A lone arginine supplies the only positively charged side chain in an otherwise acidic, polar and hydrophobic site on a DUF1488 family protein from Sphingomonas gei. The binder is a nanobody, numbered sequentially rather than by an antibody convention. All structures here are computed models, and the binding outcomes drawn from them are predictions, not measurements.

Target: MTADQLEIDTRSVFDNIDARQVEFEAEVDGDDYQFAVQYSVLEALTGEAPDGDAEIKFNQMIDAVKDASLAALSRDSDREIIVVSENDLDQ

Starting nanobody: QVQLVESGGGLVQPGRSLRLSCAASGYTGSFSTMAWYRQAPGKQRELVASINRQGYTHYADSVKGRFTISRDNGKNTVYLQMNSLKPEDTAVYYCNVVLDDYWGQGTQVTVSS

This is the structural model for those sequences.
């Protein structure tokens, strides 16, 4: 799978500040999946923790977020929500 | 189709205030994260402020304490209150729907004696 095969539904993107994650729906190979990208991923990518700007950081680093999301999906494809963590940034 | 229209720019003296508005039309569903960017001649466009769907805000360090972003969910409108304006705030200000890459045409703010 490649980052070009993950299609984010931009209207589904939600900054869940209480859970410290950005949630979204995306289509991969014709199937819909729910993802949660932890704030720690966005901090690792940008050098700063989200502070009301998590969707800005998400969008700024969208290609890396897509790659990490595909990595997370490959590891835990049977979850209702695929959690993307820093471990997914290293391929 | 989504259309963003900025208004409220103008020429003002240092220390004065302006209020920018961004009216979004054609936008269906929840009002997503909106941002104000600015671009001065010869410089890269920079983030000024953003406000997400839940009302949480973020500001560039250069404007913290002077600028306030707010939203009116009933009008699909986002505002930027700019107080204590300085000559370095001179720029074209753009409204943007984050993630959907919708941009307005921009409104000029000029702060000069």
């Amino acid at each position: 799978m490649t980052a070009d095969q993950l299609e984010i539904d931009t209207r589904s993107v939600f900054d869940n500040i209480d859970a410290r994650q950005v949630e979204f729906e995306a289509e991969v190979d014709g199937d819909d999946y729910q993802f949660a990208v932890q704030y720690s991923v966005l901090e690792a990518l940008t050098g700063e923790a989200p502070d009301g700007d998590a969707e800005i950081k998400f969008n700024q680093m969208i290609d890396a977020v897509k790659d990490a999301s595909l990595a997370a999906l490959s590891r835990d494809s049977d979850r209702e929500i695929i959690v993307v963590s820093e471990n997914d940034l290293d391929q | 189709q989504v259309q963003l229209v900025e208004s409220g720019g103008g020429l003002v003296q240092p220390g004065r205030s302006l209020r920018l508005s961004c009216a979004a039309s054609g936008y269906t569903g929840s009002f997503s994260t909106m941002a104000w960017y600015r671009q001065a001649p010869g410089k890269q466009r920079e983030l000024v402020a953003s406000i997400n769907r839940q009302g949480y805000t973020h500001y560039a360090d250069s404007v913290k304490g002077r600028f306030t972003i707010s939203r009116d969910n009933g009008k699909n409108t986002v505002y930027l209150q700019m107080n204590s304006l300085k000559p370095e705030d001179t720029a074209v200000y753009y409204c943007n729907v984050v993630l959907d890459d919708y941009w307005g045409q921009g409104t000029q703010v000029t702060v000069s004696s």

At the outset, CDR1 meets the target's Arg11 and Glu55, CDR2 runs along Val13 to Ile17 and the Asp51 to Asp53 loop, and CDR3 reaches the helices bearing Thr10 and Asn59. Each step mutates the template, the best nanobody so far, and is compared with it.

## Step 1: S50F and L99T

Together, S50F in CDR2 and L99T in CDR3 are predicted to weaken binding greatly. The template's Ser50 rests against target Ile56, and its Leu99 against Thr10, Val13, Phe58 and Asn59. The variant cannot be placed reliably, perhaps because phenylalanine crowds the interface or threonine underfills it.

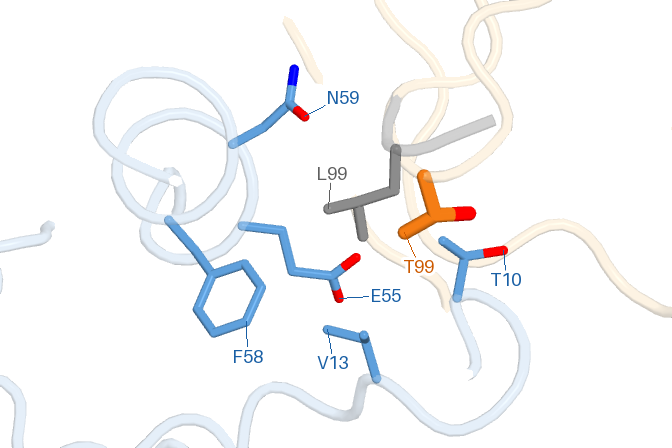
L99T overlaid on the template's pose near Val13 and Phe58, with the old side chain gray, the new orange and target residues blue. Dashes in these pictures mark polar contacts in a single prediction; only those that persist from model to model count as bonds in the text.

## Step 2: T33K and L99V

Predicted binding is much weaker with T33K in CDR1 and L99V. The binder's Thr33 hydrogen-bonds to target Glu55, a plausible partner for lysine, yet no dependable pose emerges. Either lysine's length or valine's shorter reach could be responsible.

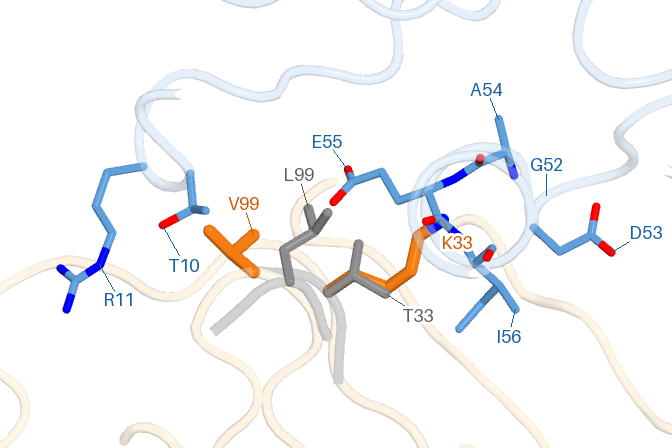
L99V and T33K overlaid on the template's pose, near Thr10, Glu55 and Ile56.

## Step 3: Y56R

The CDR2 mutant Y56R is predicted to bind worse. Arginine keeps tyrosine's contact with target Ile17 and adds Gly52, but forms no salt bridge. Its charge may be poorly accommodated beside these nonpolar residues.

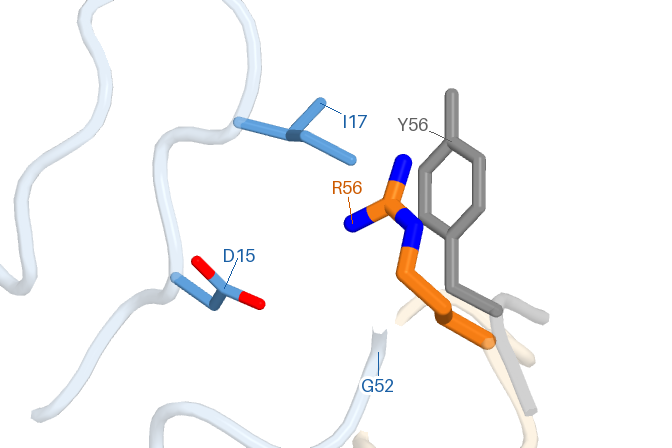
Y56R beside Asp15, Ile17 and Gly52.

## Step 4: S50F and L99N

Pairing S50F with L99N is predicted to weaken binding sharply. The pose is again uncertain. Polar asparagine seems an unlikely substitute for leucine against target Val13 and Phe58, but phenylalanine beside Ile56 could equally be the cause.

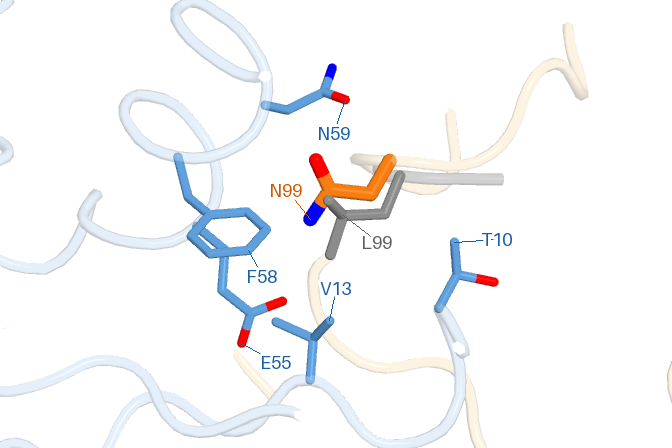
L99N overlaid on the template's pose, near Thr10, Val13, Phe58 and Asn59.

## Step 5: V98H

With V98H in CDR3, predicted binding is far weaker. Valine lies against target Ile56 and Asn59, whereas the histidine variant finds no convincing placement. A larger, more polar ring probably fits badly against this helix.

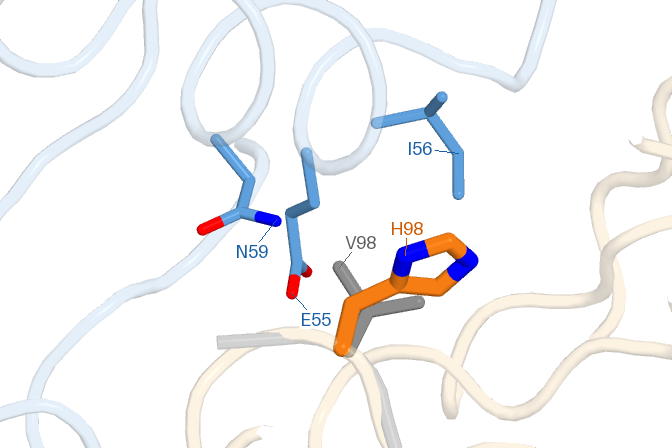
V98H overlaid on the template's pose, beside Glu55, Ile56 and Asn59.

## Step 6: Y56I

Y56I is predicted to strengthen binding and enters the template. Isoleucine touches target Ile17 and Gly52, as arginine did, suggesting that a compact, nonpolar side chain is what matters. Elsewhere, binder Asn52 gains a hydrogen bond to Glu55, while framework Leu47 loses contact with target Ile56.

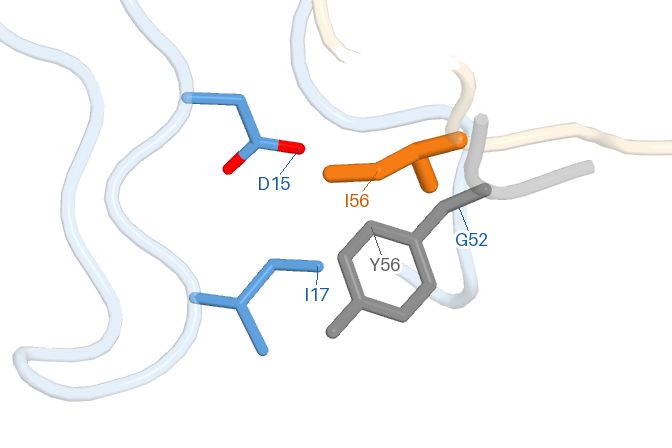
Y56I beside Asp15, Ile17 and Gly52.

## Step 7: Y27V

Predicted binding is stronger with Y27V in CDR1, which is carried forward. Both the template's tyrosine and the new valine only graze target Arg11, so direct contact does not explain the gain. Binder Leu47 returns to target Ile56, possibly reflecting a shift in seating.

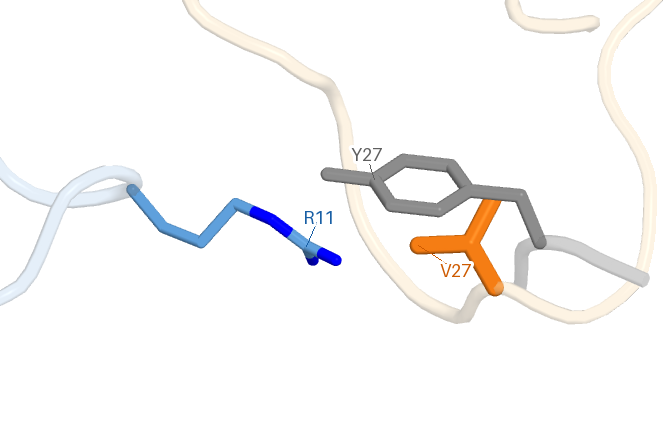
Y27V near Arg11.

## Step 8: V27L and S30M

The CDR1 pair V27L and S30M is predicted to bind worse. Both positions remain marginal to target Arg11, and binder Val98 gains a backbone hydrogen bond to Asn59. These contacts leave the decline unexplained.

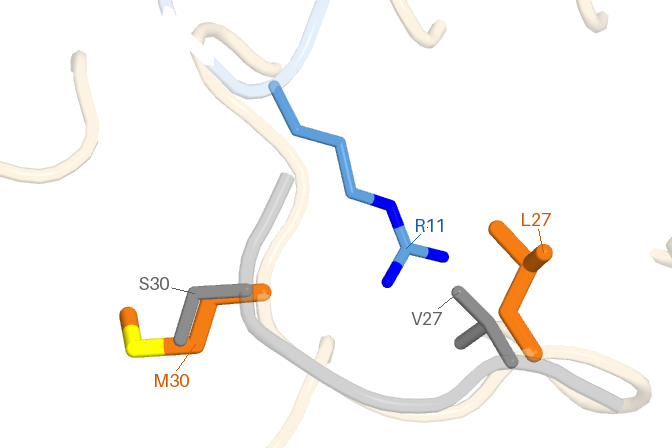
S30M and V27L near Arg11.

## Step 9: N52D

N52D in CDR2 is predicted to weaken binding. Asparagine hydrogen-bonds to target Glu55, whereas aspartate puts a negative charge near both Glu55 and Asp15. The shapes are nearly identical, so repulsion and the lost hydrogen-bond donor are the likely causes.

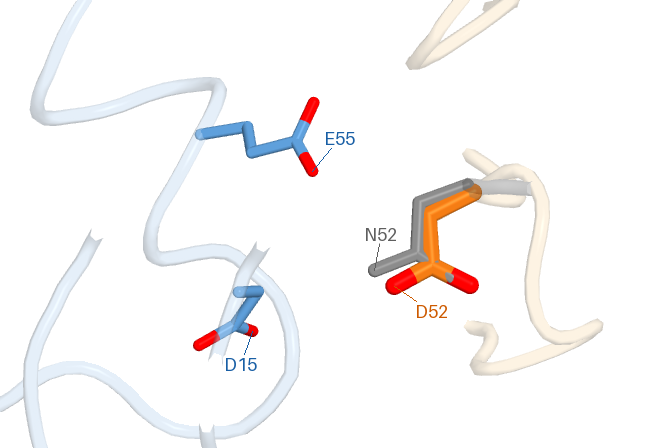
N52D near Asp15 and Glu55.

## Step 10: S30Y and Q54N

Predicted binding is weaker when S30Y accompanies Q54N in CDR2. Tyrosine, like serine, merely brushes target Arg11. The shorter asparagine keeps glutamine's contact with Phe14 but loses its hydrogen bond to the Asp15 backbone, a plausible cost that this pair cannot isolate.

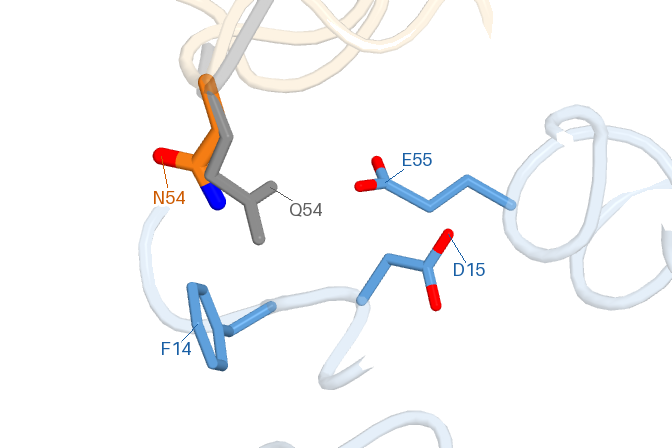
Q54N beside Phe14, Asp15 and Glu55.

## Step 11: S32D and H58Y

Combining S32D in CDR1 with H58Y in CDR2 is predicted to strengthen binding, and both join the template. Tyrosine gives up histidine's hydrogen bond to the target's Asp51 backbone but covers Gly52 as well as Asp53. Aspartate forfeits serine's hydrogen bonds to Glu55 and the Val13 backbone, and brings like charge near Glu55. The broader ring contact may outweigh these losses, although neither mutation is tested alone.

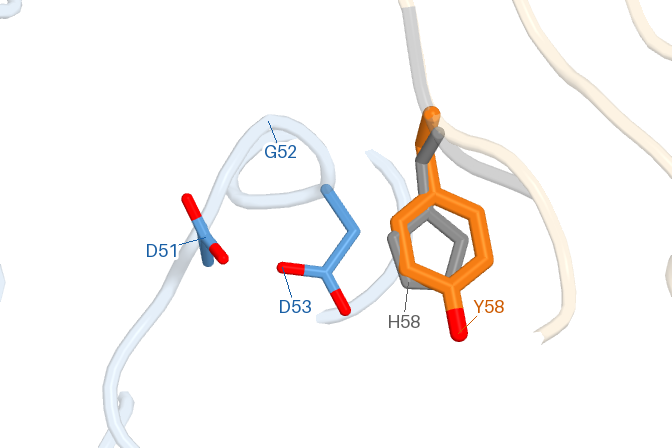
H58Y beside Asp51, Gly52 and Asp53.

## Step 12: D100E

The CDR3 mutant D100E is predicted to bind worse. Glutamate preserves aspartate's hydrogen bond to target Thr10, but binder Phe31 loses its contact with Arg11. The extra length may disturb the arrangement around that arginine.

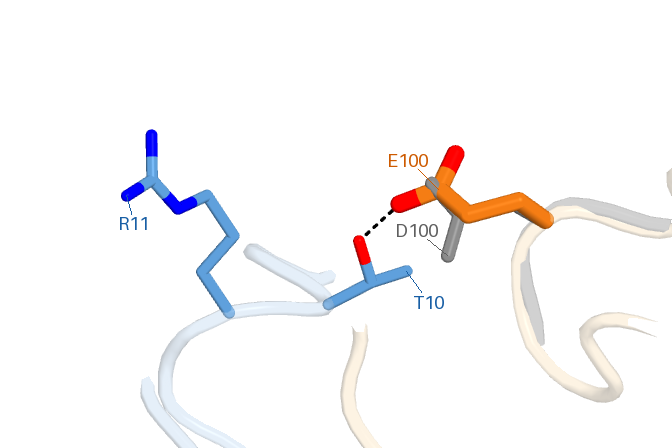
D100E beside Thr10 and Arg11.

## Step 13: D32L

Predicted binding becomes much weaker with D32L. Leucine removes the like charge near target Glu55 and leans against Arg11, which binder Phe31 no longer contacts. Displacement of Phe31 may contribute, but with binder Thr33 and Val98 both gaining contacts, the size of the drop is not explained.

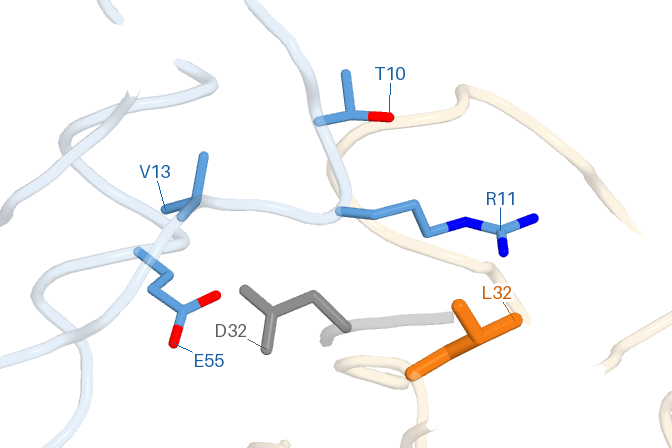
D32L among Thr10, Arg11, Val13 and Glu55.

## Step 14: F31W

F31W in CDR1 is predicted to weaken binding. Phenylalanine lies against target Arg11, while tryptophan holds no persistent target contact, perhaps because it is too large. Binder Asp32 no longer sits close to Glu55, but that apparently does not compensate.

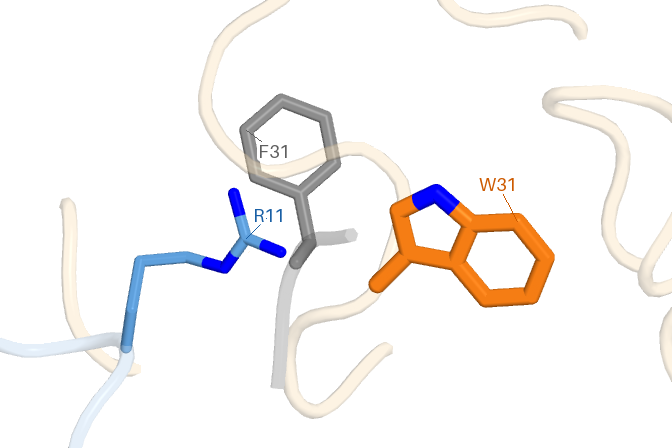
F31W near Arg11.

## Step 15: N52R and T57S

With N52R and T57S in CDR2, the nanobody is predicted to bind far worse. The template's Asn52 hydrogen-bonds to target Glu55, and its Thr57 scarcely reaches Gly52. The variant's pose is unresolved. Arginine's bulk is the likelier problem despite its complementary charge, though serine's effect cannot be separated.

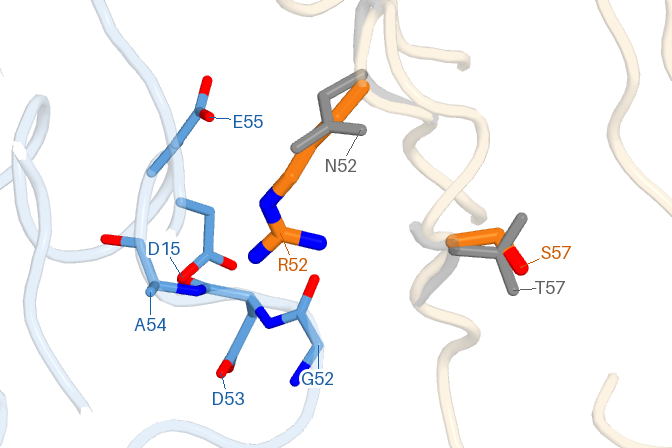
N52R and T57S overlaid on the template's pose, near Asp15, Gly52 and Glu55.

## Step 16: Q54Y

Q54Y is predicted to weaken binding severely. Glutamine fits against target Phe14 and Asp15 and hydrogen-bonds to the latter's backbone. Tyrosine yields no trustworthy complex, suggesting that a rigid ring cannot replace the flexible amide along this strand.

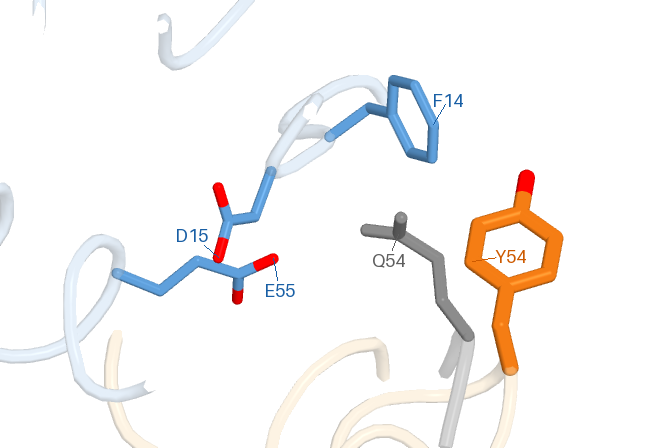
Q54Y beside Phe14, Asp15 and Glu55.

## Step 17: D100S

Predicted binding is weaker with D100S. Serine loses the hydrogen bond to target Thr10, and binder Thr28 loses its backbone hydrogen bond to Arg11. New contacts from binder Asn52, Arg53 and Val98 evidently do not make up the difference.

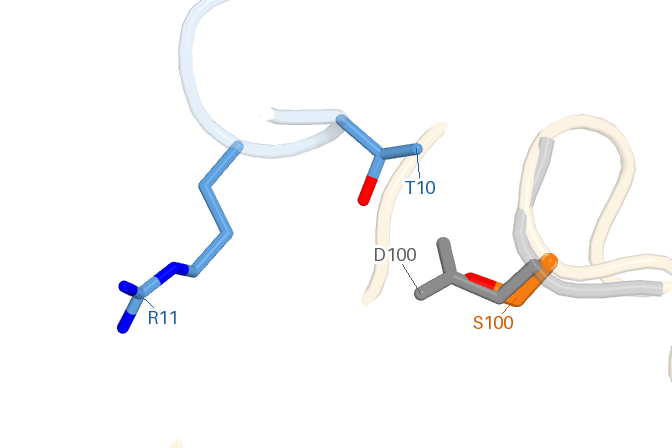
D100S beside Thr10 and Arg11.

## Step 18: S30T and D100N

The variant carrying S30T and D100N is predicted to bind worse. Binder Thr30 gains a backbone hydrogen bond to target Arg11, but Asn100 hardly reaches Thr10 and Phe31 leaves Arg11. Although threonine may contribute, the substitutions at position 100 together suggest that both aspartate's charge and its length matter.

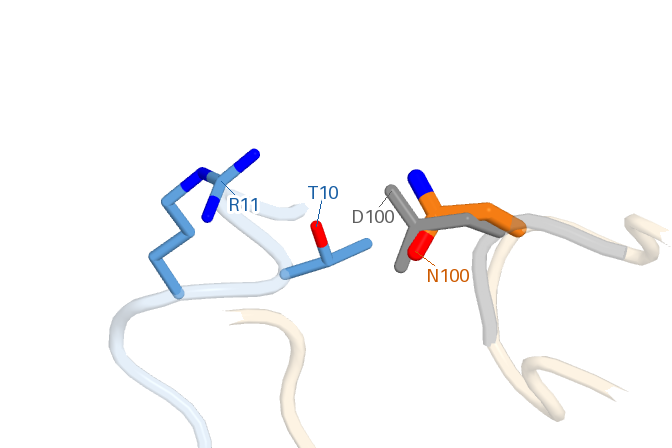
D100N beside Thr10 and Arg11.

## Step 19: S30I and T33I

Together, S30I and T33I are predicted to strengthen binding, and both are kept. Position 30 stays peripheral to target Arg11. At position 33, isoleucine trades threonine's hydrogen bond to Glu55 for close contact with Glu55 and target Ile56. This added nonpolar contact is a plausible explanation, though the pair shares the credit.

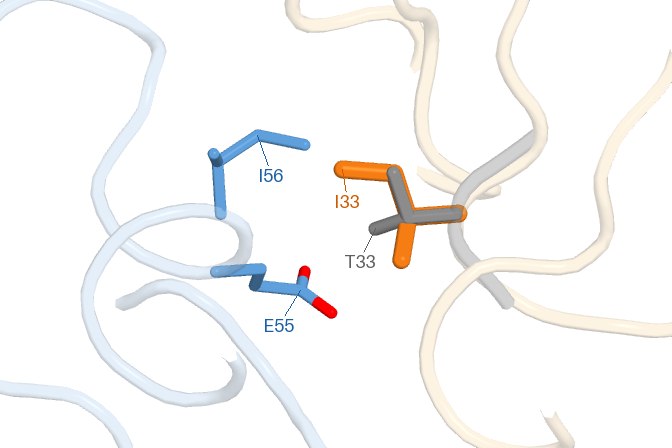
T33I beside Glu55 and Ile56.

## What the target asks of a binder

The best design combines Y27V, S30I, S32D, T33I, Y56I and H58Y. It is predicted to bind far better than the starting nanobody, with a confidently modeled interface.

Final nanobody: QVQLVESGGGLVQPGRSLRLSCAASGVTGIFDIMAWYRQAPGKQRELVASINRQGITYYADSVKGRFTISRDNGKNTVYLQMNSLKPEDTAVYYCNVVLDDYWGQGTQVTVSS

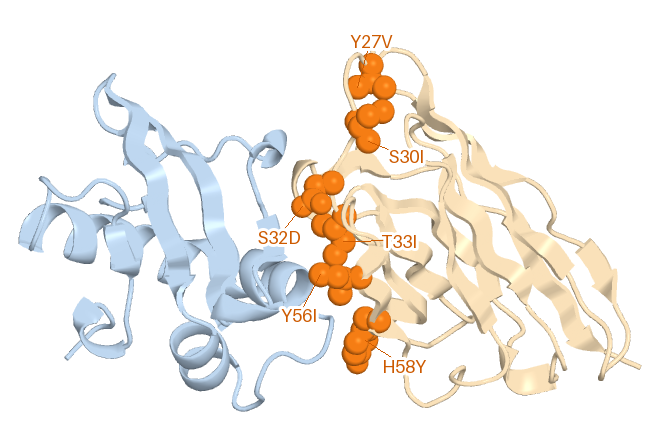
The final complex, with the target pale blue, the binder pale orange and side chains that differ from the start as orange spheres.

The predictions favor aliphatic side chains over the target's hydrophobic patches: binder Val98 and Ile33 against target Ile56, binder Ile56 against Ile17, and Leu99 against Val13 and Phe58. The evidence is direct at positions 56 and 98, whereas 33 and 99 change only alongside other mutations, as does Tyr58 over the target's Gly52 and Asp53.

Polar positions appear to need a precise fit. Binder Asn52 and Gln54 offer neutral amides to Glu55 and the Asp15 backbone, Asp100 bonds to Thr10, and Phe31 rests against Arg11. At the margin, valine is preferred to tyrosine at position 27.

The predictions discourage larger rings at binder positions 31, 54 and 98, an acid at 52, and leucine in place of Asp32, despite that aspartate's proximity to Glu55. Although the site is acidic, no variant introducing lysine or arginine is predicted to bind better, so fit appears to be a better guide here than charge alone.